Shaping a nanobody against a LexA DNA-binding domain

The starting design is a nanobody modelled against a LexA repressor DNA-binding domain-containing protein from Chloroflexota. All structures and binding effects here come from computation, not experiment.

Target: MSDDNPKNRDRVFEFIVEYKREHDGTAPSIKEIAQSCFLSKSTVKHHLFMLEREKRIRVVGRRAIEVIGGSWDMPDDEG

Starting nanobody: QVQLQESGGGLVQAGGSLRLSCAASAALSRFSGMGWYRQAPGKERAAAAAAFLDGGTNAADSVKGRFTISRDNAKNTVYLQMNSLKPEDTAVYYCAARLRSNIGYLYWGQGTQVTVSS

Computed backbone of the complex, before any changes:
């Protein structure tokens, strides 16, 4: 599956981090991730599964995703 | 405050080609991602193709090899070149864009109809 490449998984991860930063720690829904990353919901679910297996996130609920190492989500260089 | 204006839709025979355009009211560098969704009758709106600031693109499996997304930064315009069109490509095509800020908010165009006859 060519769309299972690491770039899309990184885009999903980065979107989750950035979304949580702008929404007081609230995680985006699968629909929001799919729309903003231009992916299908099934592809997003696959990437969330892989991110959890890679221990980059932990899914605890519908809008509750922990970013493992969350102290590292300080503002990026863009401000 | 971002406006997206689509053009290029229409009626085409199967096997034909169309090019859709989406003109943005802002520089394309302001978007982290921009691309196209489509909604066929009786189906949910689904992503077709997108381009990102990192230079990468996505395409749905159903359109890979047939649809190509490109951009013209000088005209603030994104294009969808649609080749080898099939009746199942019949849909309203929407341009969508995500700013580098205001994460989670997506700007949408009004949609343009593409109809592929057999």

Numbering is sequential along each chain, not by an antibody scheme. The binder's Y37, A47, A50, F52 and A96 surround target loop residue F38, and Y37 hydrogen-bonds to the target backbone at A34 and Q35. In CDR2, D54 forms a salt bridge with target R11. In CDR3, I103 lies against the target's helical F15, E18, Y19 and E22. Each mutant is compared with the parent sequence, the best design so far.

Q: In your opinion, does N58D push affinity up or down?

A: Up, by prediction. This CDR2 residue keeps its hydrogen bond to target N8 but loses one to the target's C37 backbone. A negative charge may suit the nearby target R11, though no new salt bridge appears. N58D joins the parent sequence.

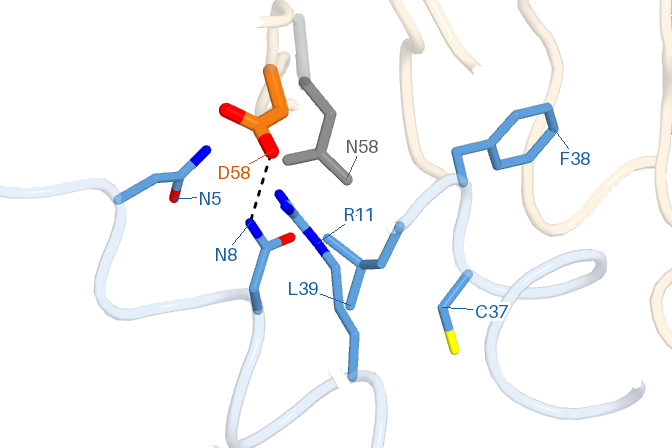
N58D near target N8, R11 and C37, with the old side chain gray, the new one orange and target residues blue. Here and below, any dashes link polar atoms that lie close in one sampled model; a bond that most other predictions lack is treated as absent in the text.

Q: I'm worried G33Y+D54S might wreck binding. Should I be?

A: Yes, predicted binding worsens sharply, and no reliable pose emerges. Tyrosine adds bulk in CDR1 where glycine grazed target F38, and serine cannot keep the salt bridge to target R11. Either could be responsible.

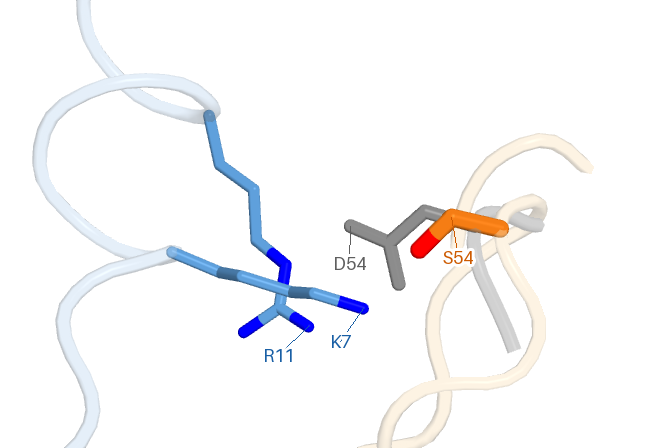
D54S laid onto the parent's pose, by target K7 and R11.

Q: Is binding enhanced by G33E+F52L?

A: No, it is predicted to be greatly diminished, with no dependable pose. Glutamate puts a charge near the target's hydrophobic F38, while leucine removes the ring that lay against target R11, C37 and F38. Their effects cannot be separated.

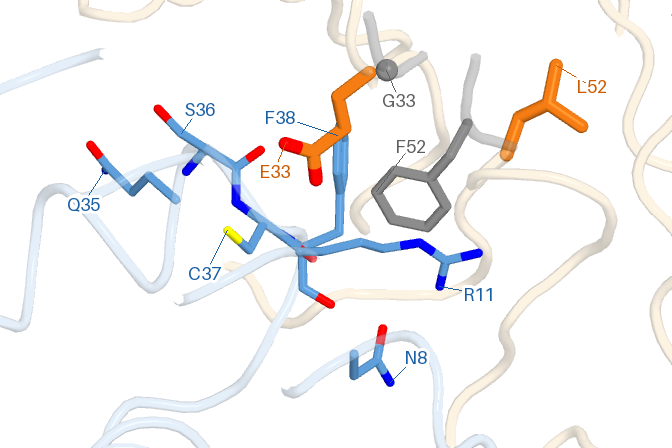
G33E+F52L laid onto the parent's pose, near target R11, C37 and F38.

Q: What's the binding outcome of R98A?

A: A predicted improvement. In the parent, this CDR3 arginine touches target F15 and S36, pairs with E18 and hydrogen-bonds to the S36 backbone. Alanine only brushes S36, and the backbone hydrogen bonds from binder N102 and I103 to target E22 also go. These losses don't explain the gain; perhaps a small residue lets the loop settle more easily. R98A is kept.

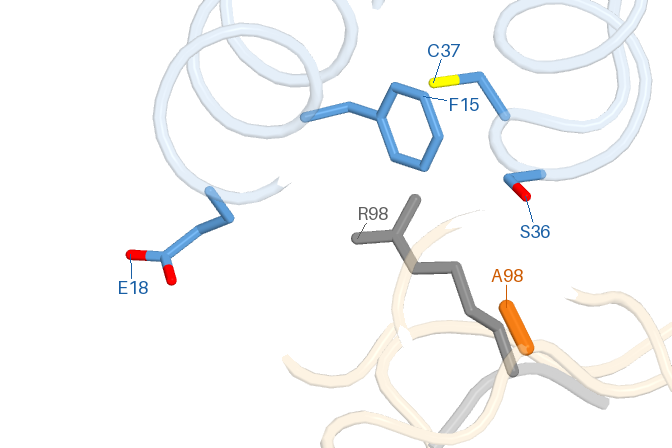
R98A beside target F15, E18 and S36.

Q: Would you expect F52L+I103T to raise or lower affinity?

A: Lower it greatly, by prediction, leaving the pose uncertain. Leucine again replaces the ring beside target F38, and threonine offers target F15 and Y19 a smaller, more polar partner. Both mutants carrying F52L fare badly, but neither isolates it.

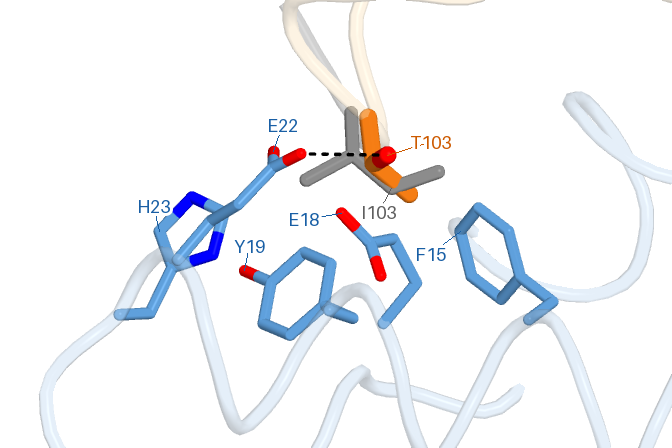
I103T by target F15, E18, Y19 and E22.

Q: Should I worry that G104L might ruin binding?

A: Yes, computed binding is far worse. This CDR3 glycine lightly touches target F15, Y19, E32 and S36. Leucine lies against F15, E18, Y19 and E22, the patch binder I103 occupies in the parent, while binder F52 loses target C37 and binder A96 loses target F38. Despite new framework contacts, the bulk seems to shift the binder into a poorer fit.

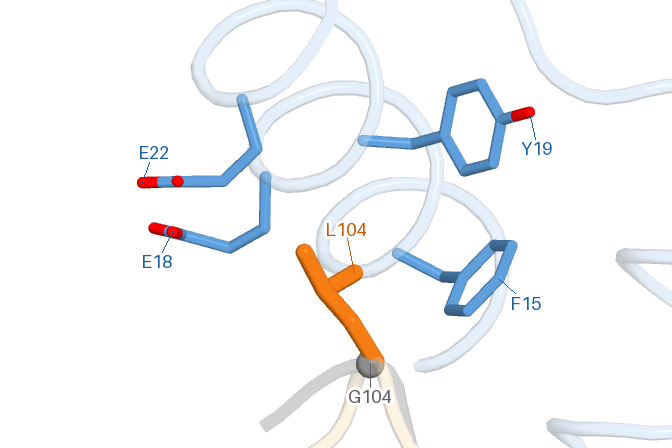
G104L by target F15, E18, Y19 and E22, with the old binder laid onto the new pose.

Q: Does A98L+L106R enhance binding?

A: No, modelled binding drops steeply and no trustworthy pose remains. Leucine restores bulk beside target S36, and arginine puts a charge where L106 rested on target Q35. Crowding or the charge could be the cause.

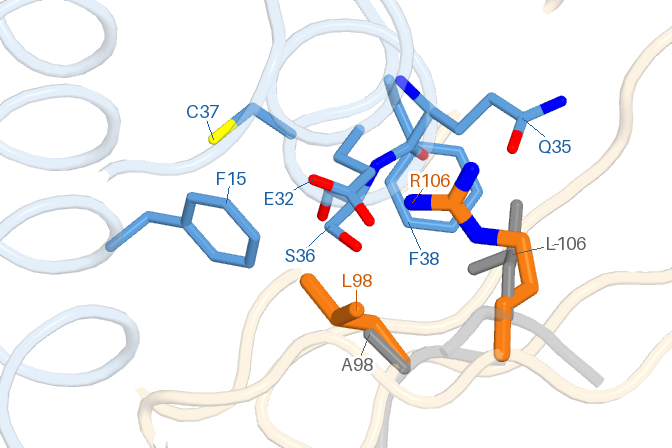
A98L+L106R laid onto the parent's pose, near target Q35 and S36.

Q: What comes of A59S+A96W?

A: A large predicted reduction, without a settled pose. A59 only skims target M1 and S2, whereas A96 sits against target F38. Tryptophan crowding that ring is the likelier explanation, though it is not tested alone.

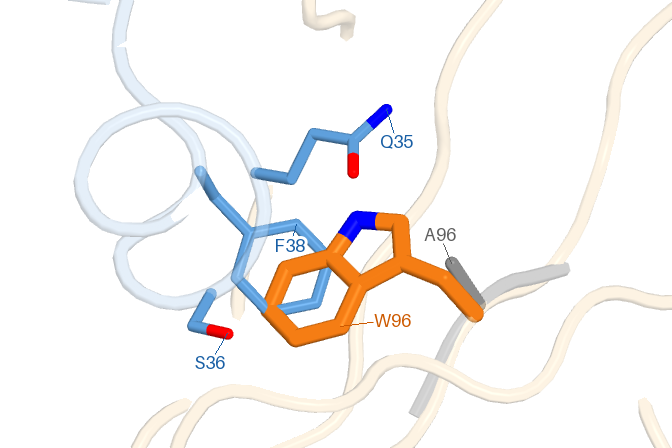
A96W laid onto the parent's pose, by target Q35, S36 and F38.

Q: Which way does D58H+I103P move affinity?

A: Up, in the prediction. Position 58 trades contacts with target M1, N5 and N8 for contact with F38 and a hydrogen bond to its backbone. Proline keeps isoleucine's partners, target F15, E18, Y19 and E22, and may stiffen CDR3. Binder L106 also gains target S36. The pair shares the credit and enters the parent sequence.

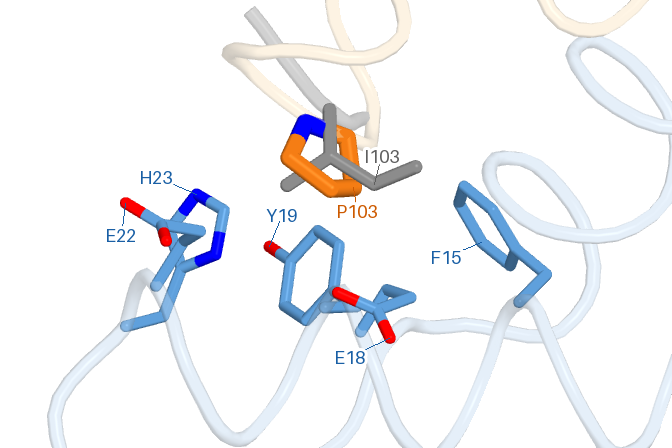
I103P by target F15, E18, Y19 and E22.

Q: I'm uneasy about G56R. Could it damage binding?

A: Yes, binding is expected to worsen greatly. This CDR2 glycine just reaches target R11. Arginine touches target K7 and brings its positive charge close to both K7 and R11, so repulsion is a plausible cause.

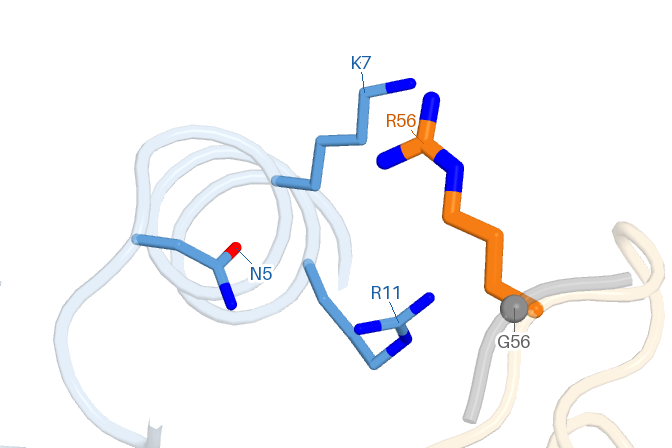
G56R near target N5, K7 and R11.

Q: Is binding enhanced by G104I?

A: No, it is predicted to fall sharply, and the binder finds no convincing pose. As with leucine, the space beside target F15, Y19 and S36 seems too tight, or the loop may need glycine's flexibility.

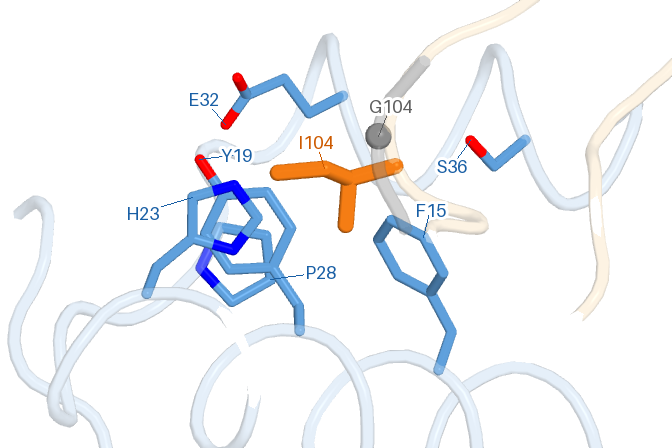
G104I laid onto the parent's pose, near target F15, Y19 and S36.

Q: What's the outcome of G33Y+L106F?

A: A large reduction in computed binding, with no reliable pose. Tyrosine may crowd target F38, and phenylalanine may fit target Q35 and S36 less well than leucine. Every mutant replacing G33 fares badly, but each carries another substitution.

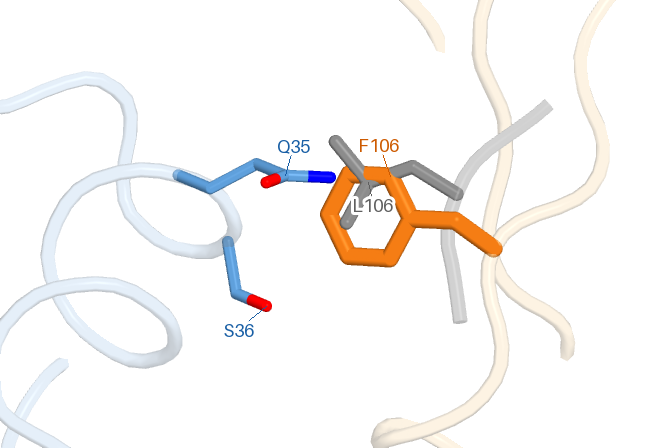
L106F beside target Q35 and S36.

Q: Do you think N102D pushes affinity up or down?

A: Neither direction, the prediction suggests. Both side chains only graze target H23, so the added charge probably has little to act on. The parent keeps N102.

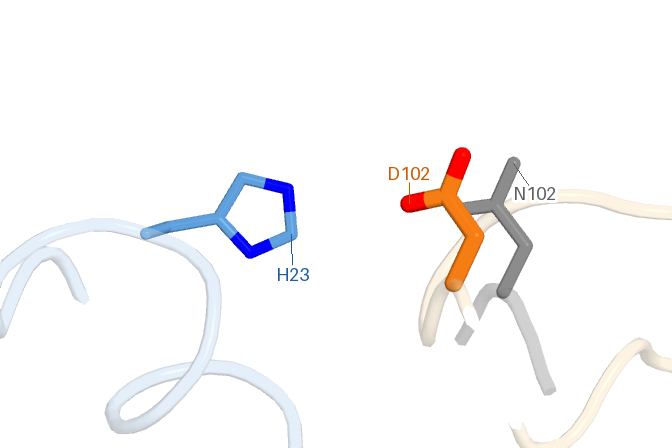
N102D near target H23.

Q: Might Y105K wreck binding?

A: No, it seems to leave predicted binding alone. Neither residue at this CDR3 position holds a steady target contact, though binder H58 picks up target D3. The parent keeps Y105.

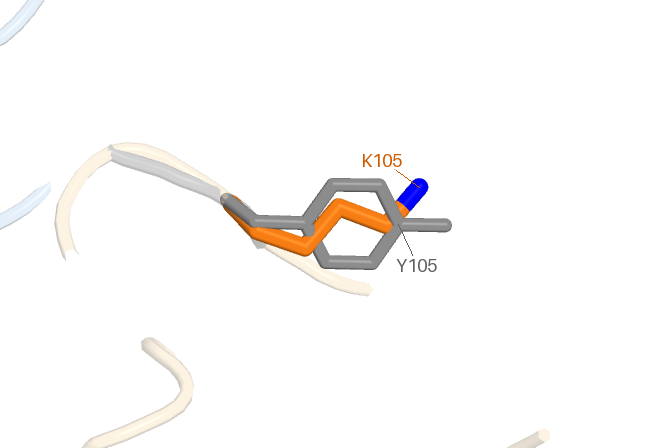
Y105K, with no target residue close enough to draw.

Q: Does L28F enhance binding?

A: No, modelled binding is essentially unaltered. This CDR1 position makes no lasting contact with the target as either residue. The parent keeps L28.

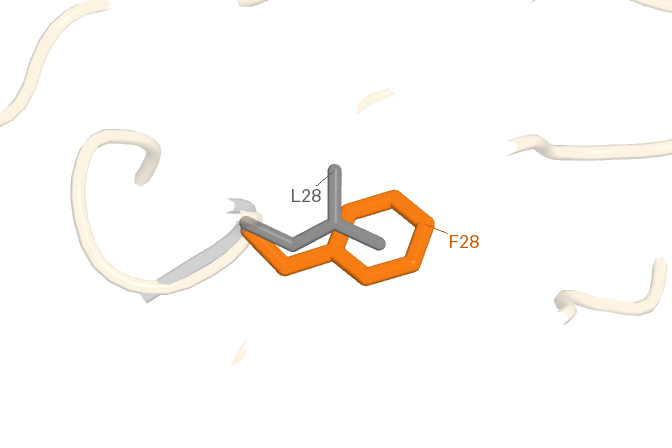
L28F, with no target residue near enough to show.

Q: What's the binding outcome of H58N?

A: No meaningful predicted shift. Asparagine gives up histidine's contacts with target F38 and regains the hydrogen bond to target N8. This hints that proline mattered more in the D58H+I103P gain, although I103P is never tried alone. H58 stays.

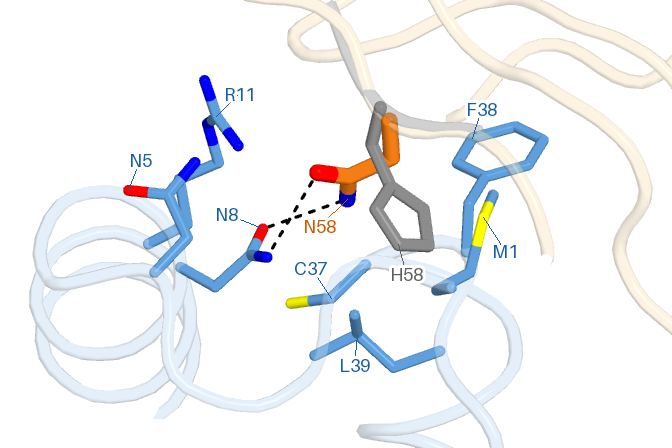
H58N near target N8, C37 and F38.

The best design overall is the starting nanobody with N58H+R98A+I103P. Its predicted binding is far better than the start's, and its modelled interface is moderately confident.

Final sequence: QVQLQESGGGLVQAGGSLRLSCAASAALSRFSGMGWYRQAPGKERAAAAAAFLDGGTHAADSVKGRFTISRDNAKNTVYLQMNSLKPEDTAVYYCAAALRSNPGYLYWGQGTQVTVSS

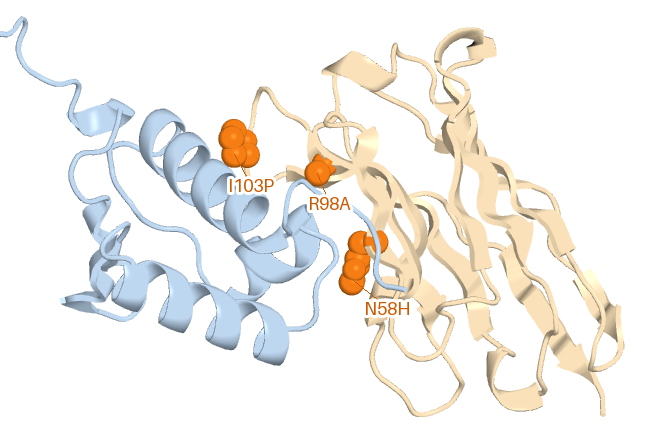
The final complex, target pale blue and binder pale orange, with side chains that differ from the start as orange spheres.

The predictions favor a binder that cups target F38 with aromatic Y37 and F52 and small A47, A50 and A96, while Y37 hydrogen-bonds to the target backbone. In CDR3 they favor compact, nonpolar side chains: proline at 103 against target F15 and Y19, alanine at 98 by target S36, and leucine at 106 along target Q35 and S36. Acidic D54 complements target R11, and position 58 accepts histidine or asparagine as a hydrogen-bonding partner. The substitutions tried at binder positions 28, 102 and 105 make little difference.

The clearest things to avoid are bulk at binder G104 and arginine at binder 56, beside the target's positive K7 and R11. Enlarging binder G33, A96 or A98, or replacing F52, D54 or L106, also looks unfavorable, though that evidence comes only from paired substitutions.